Engineer: The binder covers a mostly helical surface of the target, where hydrophobic side chains lie among charged ones, along with part of the neighbouring strands. The target is a DprA winged helix domain-containing protein from the Terrabacteria group.

Its sequence is: MKLPNKVITYKESLLAKFPIVLAILKDQEIAVDLLYKKMKSKVDDIGEFMEIMDCLYALGKIELDVKKGVIRYVA

The starting nanobody is: QWQLVESGGGLVQAGGSLRLSCTASGFTFESSHFGWYRQTAGNEREWVAFIFLQVFAIYADSVKGRFTISRDNAKNTVYLQMNSLKPEDTAVYYCAAKRHGSHPTSWGQGTPVTVSS

Co-folded model of the target and the binder:
């Protein structure tokens, strides 16, 4: 019997959402609260959203533009 | 072992202000998000504000523009400045830490806030 590992399932679900966030950011710079509103139906809660953002930031794929108050994609 | 200790709650008139404090000990902030939830009687806790990556702040719509979250890393303390308080802000306010992965949320003991009309 093969049972799914919840840790593996969670990580797979989280990783699948990275392209969704990046697609939004490739089209526009966006304030974090508006980005959350666009992602609200795609994430389980605010905590999952923050974890996605932590991961993308750690990977160097996003940055905060303090001057404009927005999040920006980093190619 | 970590601990979250809230302070600053109390009774205040509508239109007034309070500043809540939450001091964390035990664990580092690197993989945790710190913030605030609140709970009214008979309802589930609702998130109010979070600060993450030490620079990003996000607010629930009901408090945006009135509440400000900030962090003092030297003191391992997160603050919630609550301005223009309304009676509907009356709740027990909980400091919360959300860690990476599927770890459960860590909670403080709660600090009651009452906003009288």
């Amino acid at each position: 019997m093969k049972l799914p590992n919840k840790v593996i399932t969670y990580k797979e679900s989280l990783l699948a959402k990275f392209p969704i966030v990046l697609a939004i950011l490739k089209d526009q710079e966006i304030a974090v609260d508006l980005l959350y509103k666009k992602m609200k139906s795609k994430v389980d809660d605010i905590g999952e959203f923050m974890e996605i953002m932590d991961c993308l930031y750690a990977l160097g794929k996003i940055e905060l533009d303090v001057k404009k108050g927005v999040i920006r994609y980093v190619a | 072992q970590w601990q979250l200790v809230e302070s600053g709650g109390g009774l205040v008139q509508a239109g007034g202000s309070l500043r809540l404090s939450c001091t964390a000990s035990g664990f580092t902030f690197e993989s945790s998000h710190f913030g605030w939830y609140r709970q009214t009687a008979g309802n589930e806790r609702e998130w109010v504000a979070f600060i993450f990556l030490q620079v990003f702040a996000i607010y629930a719509d009901s408090v945006k523009g009135r509440f400000t979250i900030s962090r003092d890393n030297a003191k391992n303390t997160v603050y919630l400045q609550m301005n223009s308080l309304k009676p509907e802000d009356t709740a027990v306010y909980y400091c919360a830490a959300k860690r990476h992965g599927s770890h459960p949320t860590s909670w403080g003991q709660g600090t009651p806030v009452t906003v009288s009309s």

Analyst: All structures and binding effects here are predicted, not measured. Numbering runs sequentially along each chain, without an antibody scheme.

Engineer: Would G to Q at position 101, in CDR3, help or hurt the interaction?

Analyst: Neither, really, by prediction. Glutamine keeps the backbone hydrogen bond to target E51, touches Y10 and G47, and hydrogen-bonds to D45. The added contacts bring no evident benefit, so the parent sequence, our best so far, keeps glycine.

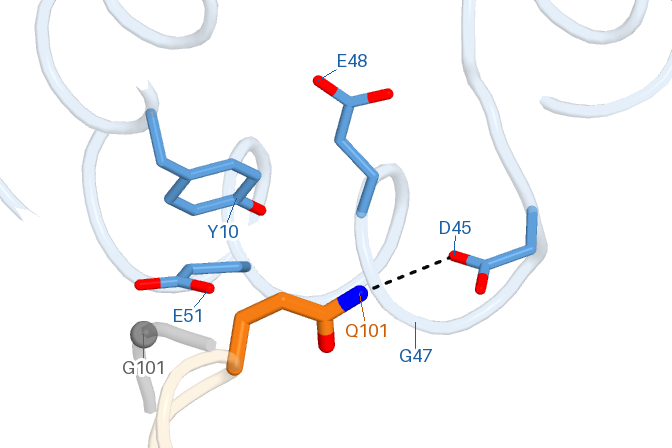
G to Q at position 101, with the old residue gray, the new orange, and target Y10, D45, G47, E48 and E51 blue. Throughout, dashed lines are the polar contacts of just the one model drawn; the discussion ignores those that don't recur across predictions.

Engineer: Does F to P at position 52, in CDR2, damage the interface?

Analyst: Yes, binding likely suffers. Phenylalanine lies against target M50 and M53, whereas the proline variant cannot be placed reliably. Proline removes the aromatic ring and may also distort the loop.

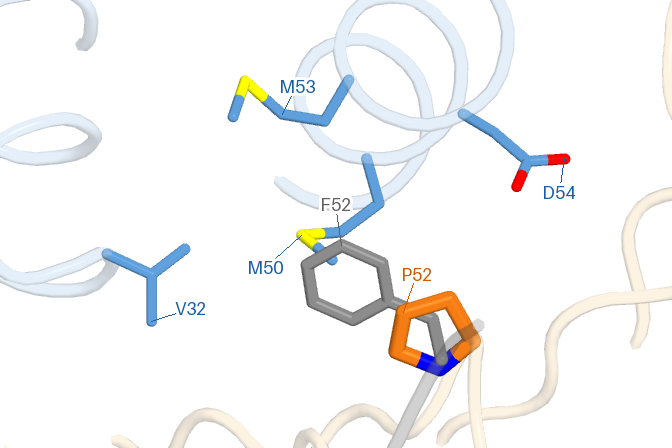
F to P at position 52, beside target M50 and M53.

Engineer: Would I to N at position 58, in CDR2, be a gain or a loss?

Analyst: A large predicted loss. Isoleucine meets target D33, Y36 and I46, and with asparagine no dependable binding arrangement emerges. A polar amide probably suits this largely hydrophobic patch poorly.

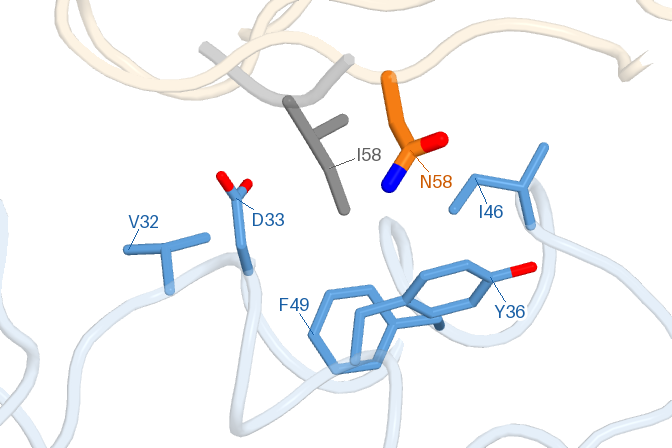
I to N at position 58, near target D33, Y36 and I46.

Engineer: Would the nanobody bind better or worse after F to Y at position 52?

Analyst: Worse, the prediction says. Tyrosine adds only a hydroxyl to the ring that contacts target M50 and M53, yet the binder's placement becomes uncertain. Burying that polar group may be costly.

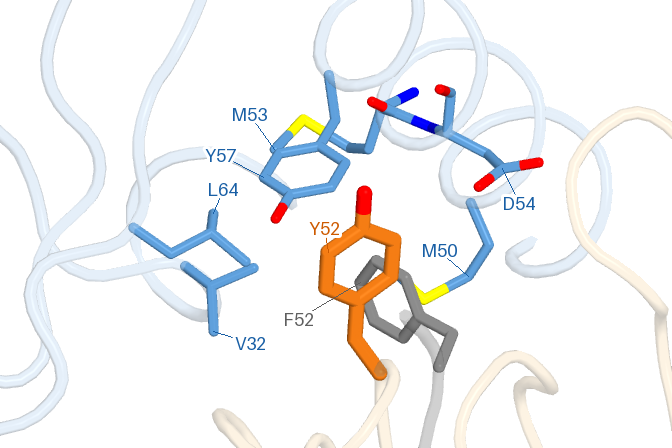
F to Y at position 52, with target M50, M53, Y57 and L64.

Engineer: Would I to R at position 58 help or hurt?

Analyst: It is expected to hurt badly. Isoleucine's fit against target D33, Y36 and I46 gives way to an unresolved complex. Despite the acidic D33 nearby, arginine is probably too long and too polar.

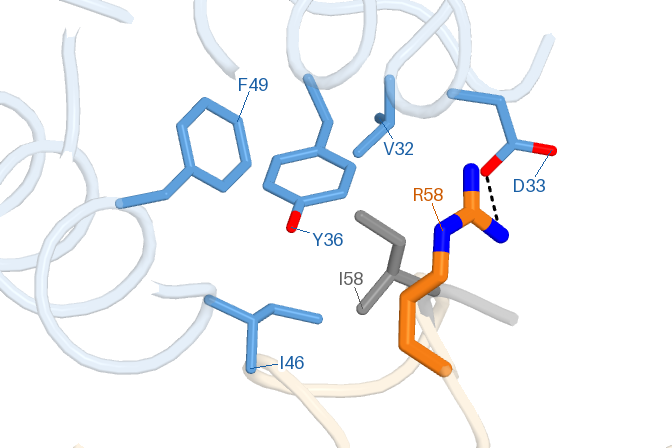
I to R at position 58, beside target D33, Y36 and I46.

Engineer: Can you tell me whether F to P at position 50, in CDR2, damages the interface?

Analyst: Yes, predicted binding suffers. The ring covers target I46 and M50, and the proline variant has no trustworthy placement. Lost hydrophobic contact or a disturbed backbone could each be responsible.

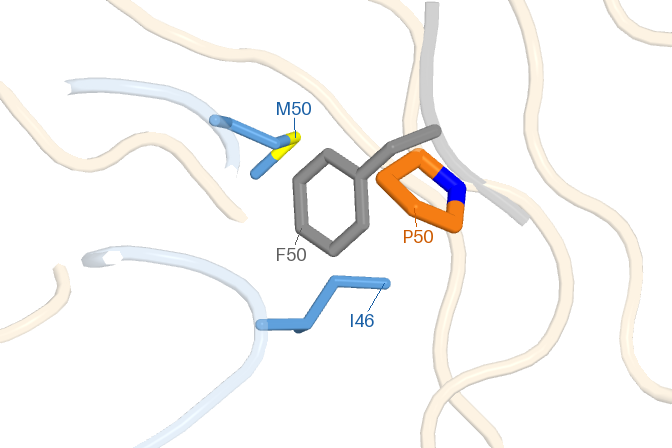
F to P at position 50, with target I46 and M50.

Engineer: Is I to A at position 58 a gain or a loss?

Analyst: A loss, as modelled. The complex is uncertain, but alanine's methyl presumably cannot fill the space isoleucine occupies against target Y36 and I46. The parent sequence is still the starting one.

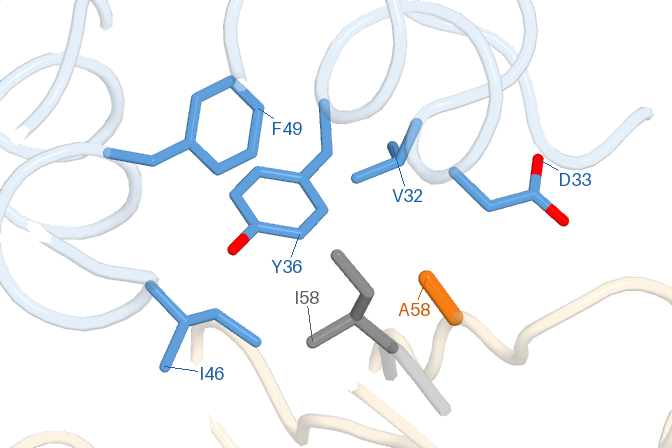
I to A at position 58, near target D33, Y36 and I46.

Engineer: Is binding better or worse after H to N at position 33, in CDR1?

Analyst: Better, by prediction. Both residues touch target M50 and hydrogen-bond to D54, but asparagine drops histidine's additional packing against D54. The smaller amide may make that bond with less crowding. This change enters the parent sequence.

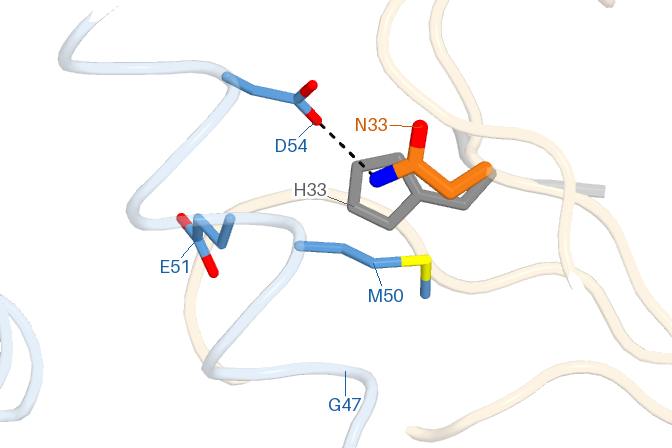
H to N at position 33, beside target M50 and D54.

Engineer: Would I to F at position 58 help or hurt?

Analyst: Hurt, by a wide predicted margin. In the current parent sequence, isoleucine nestles among target V32, D33, Y36, I46 and F49. Phenylalanine yields no convincing complex, suggesting that shape matters here as well as hydrophobicity. Isoleucine stays.

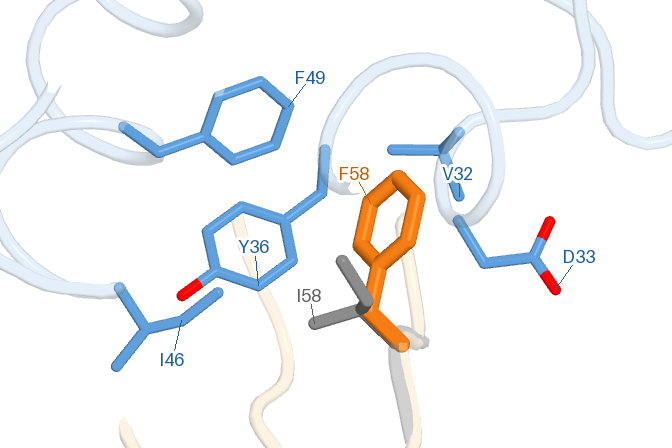
I to F at position 58, with the variant laid onto the earlier design's pose among target V32, D33, Y36, I46 and F49.

Engineer: Does N to M at position 33 damage the interface?

Analyst: Yes, binding is expected to weaken. Methionine touches target M50 and D54 but loses the hydrogen bond, the likely cause. Elsewhere, binder K98 gains a salt bridge to target E51, while binder H100 loses contact with that glutamate. Asparagine stays.

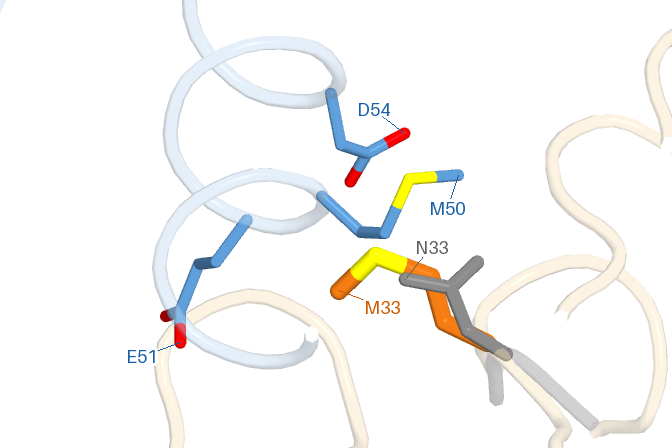
N to M at position 33, with target M50, E51 and D54.

Engineer: Would R to H at position 99, in CDR3, be a gain or a loss?

Analyst: Neither one, as computed. Neither side chain holds a steady contact with the target. Binder K98 picks up contact with target M50 to no clear effect, and this step is not carried forward.

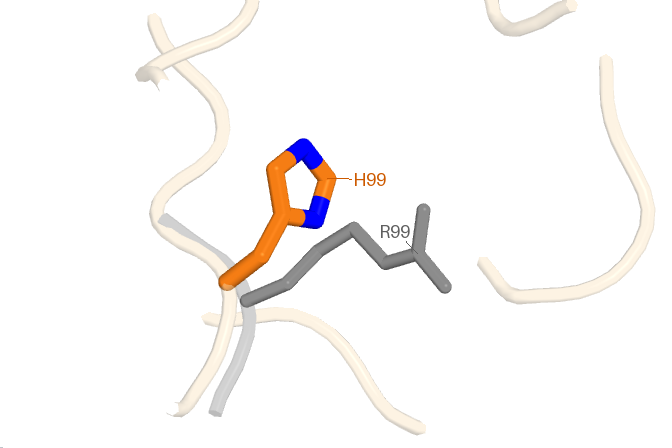
R to H at position 99, with no target residue close enough to draw.

Engineer: Would it bind better or worse after F to L at position 56, in CDR2?

Analyst: Better, according to the prediction. Phenylalanine reaches target V32, L64, G69 and I71, while leucine retains only V32. The side chain remains hydrophobic, but the contacts do not explain the improvement. Leucine joins the parent sequence.

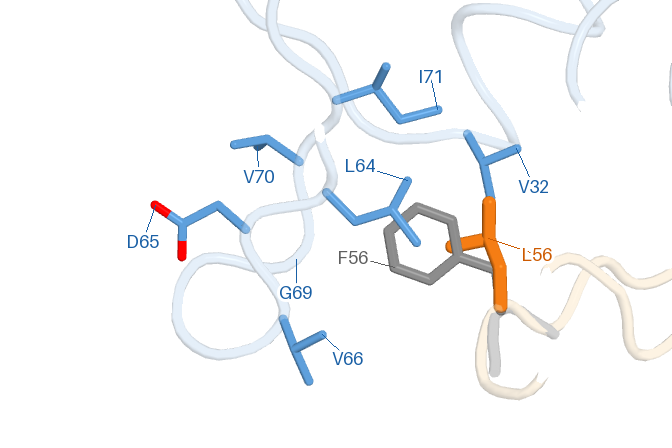
F to L at position 56, near target V32, L64, G69 and I71.

Engineer: Would V to G at position 55, next door, help or hurt?

Analyst: It is predicted to help. Valine only grazes target L64 and V66, and glycine just brushes V66. Around it, binder F52 and L56 gain contact with target L64, and binder Q54 with target Y57. Meanwhile, binder F52 leaves target V32, and binder L53 leaves target D54 and Y57. Glycine's flexibility may let CDR2 settle more comfortably. The change is kept.

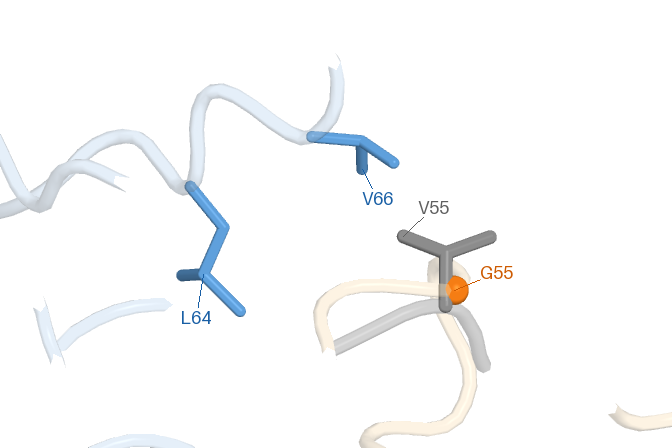
V to G at position 55, beside target L64 and V66.

Engineer: Can you tell me whether K to R at position 98, in CDR3, damages the interface?

Analyst: Yes, modelled binding suffers. Lysine forms a salt bridge with target D45 and rests against G47, whereas arginine pairs with E51 instead. The charge is unchanged, so its placement seems to matter. Lysine stays.

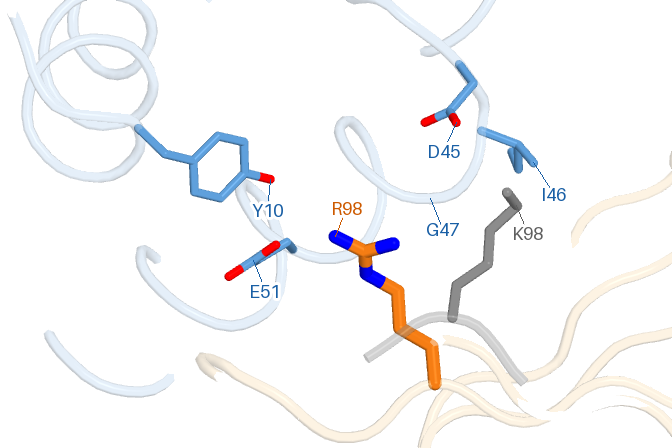
K to R at position 98, with target D45, G47 and E51.

Engineer: Is F to L at position 52 a gain or a loss?

Analyst: A large computed loss. Leucine keeps target M50 but gives up M53 and L64. Binder Q54, L56 and I58 gain contacts with target L64, I71 and M50, respectively, while binder N33 loses target M50 and binder K98 loses its bridge to target D45. The phenyl ring apparently spans this patch in a way leucine cannot, and it stays.

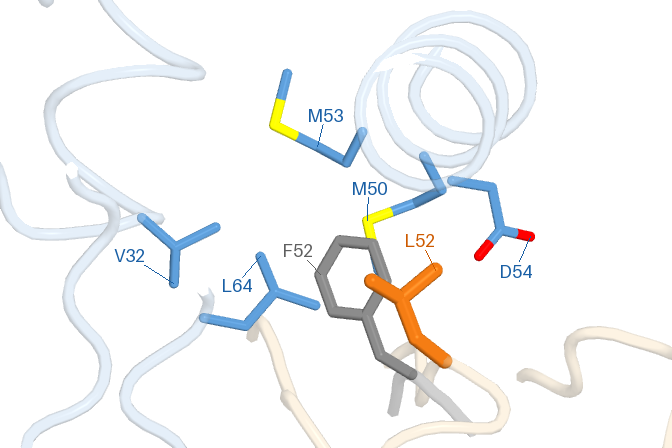
F to L at position 52, near target M50, M53 and L64.

Engineer: Is binding better or worse after H to P at position 100, in CDR3?

Analyst: Worse, in the prediction. Histidine touches target E51 and D54 and hydrogen-bonds to D54. Proline merely touches D54, and binder K98 loses its bridge to target D45. Those missing polar links are a plausible cause. The parent sequence stands.

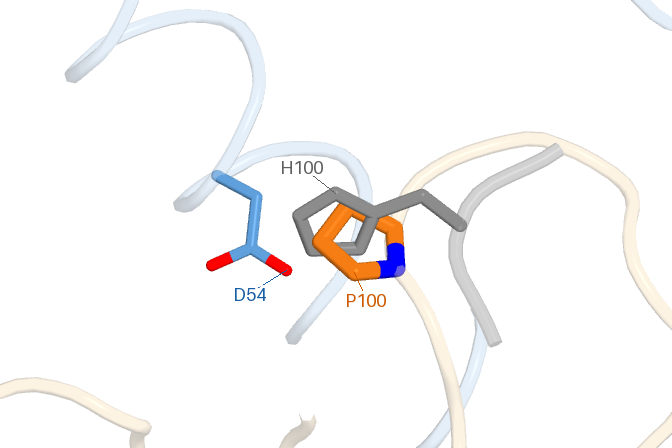
H to P at position 100, with the old binder laid onto the new pose beside target D54.

Engineer: Would H to V at position 100 help or hurt?

Analyst: It is expected to hurt. Valine likewise keeps only packing against target D54, and the bridge from binder K98 to target D45 disappears. Since valine lacks proline's backbone constraint, losing histidine's interactions is the likelier shared cause.

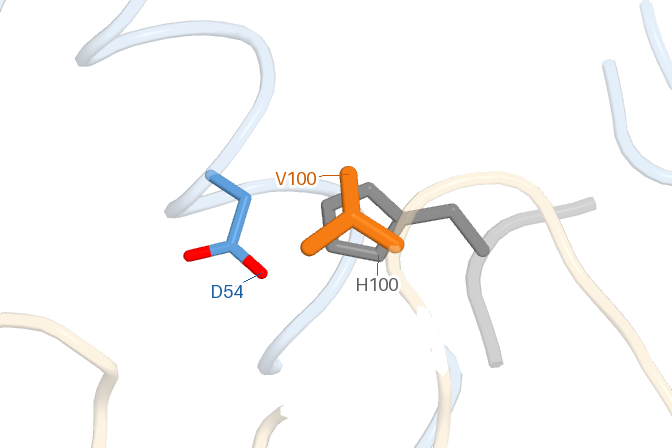
H to V at position 100, with the old binder laid onto the new pose near target D54.

Engineer: Which design comes out best overall?

Analyst: The one combining H to N at position 33, V to G at position 55 and F to L at position 56. It is predicted to bind far better than the start, with a confidently modelled interface.

Its sequence is: QWQLVESGGGLVQAGGSLRLSCTASGFTFESSNFGWYRQTAGNEREWVAFIFLQGLAIYADSVKGRFTISRDNAKNTVYLQMNSLKPEDTAVYYCAAKRHGSHPTSWGQGTPVTVSS

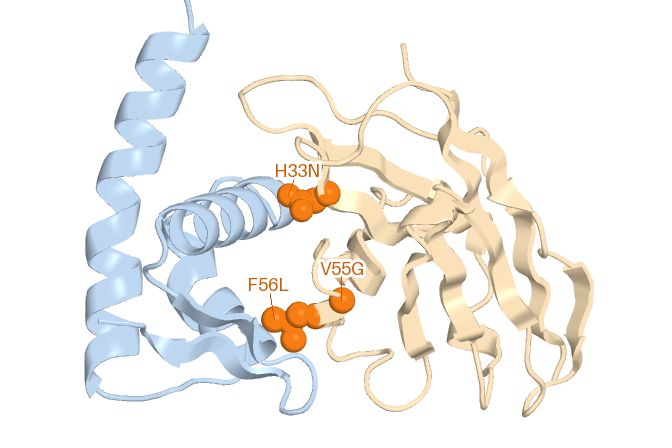
The whole final complex, with the target pale blue, the binder pale orange, and side chains that differ from the start as orange spheres.

Engineer: What does this target want from a binder?

Analyst: The predictions favor a hydrophobic core, with binder F50 and F52 over target I46, M50, M53 and L64, and binder I58 fitted among target V32, Y36, I46 and F49. Beside it, they prefer flexible glycine at binder position 55 and leucine over phenylalanine at 56.

Around that core, they favor well-placed polar groups: binder N33 and H100 hydrogen-bonding to target D54, and binder K98 pairing with target D45. In the binder's framework, W47 covers target Y36 and I46, while D61 and K64 pair with target K37 and D33, though no step tests them.

They argue against proline at binder position 50, against proline, tyrosine or leucine at 52, and against smaller, polar, charged or aromatic replacements at 58. They also disfavor arginine at 98, and nonpolar side chains that give up the hydrogen bonds at 33 and 100.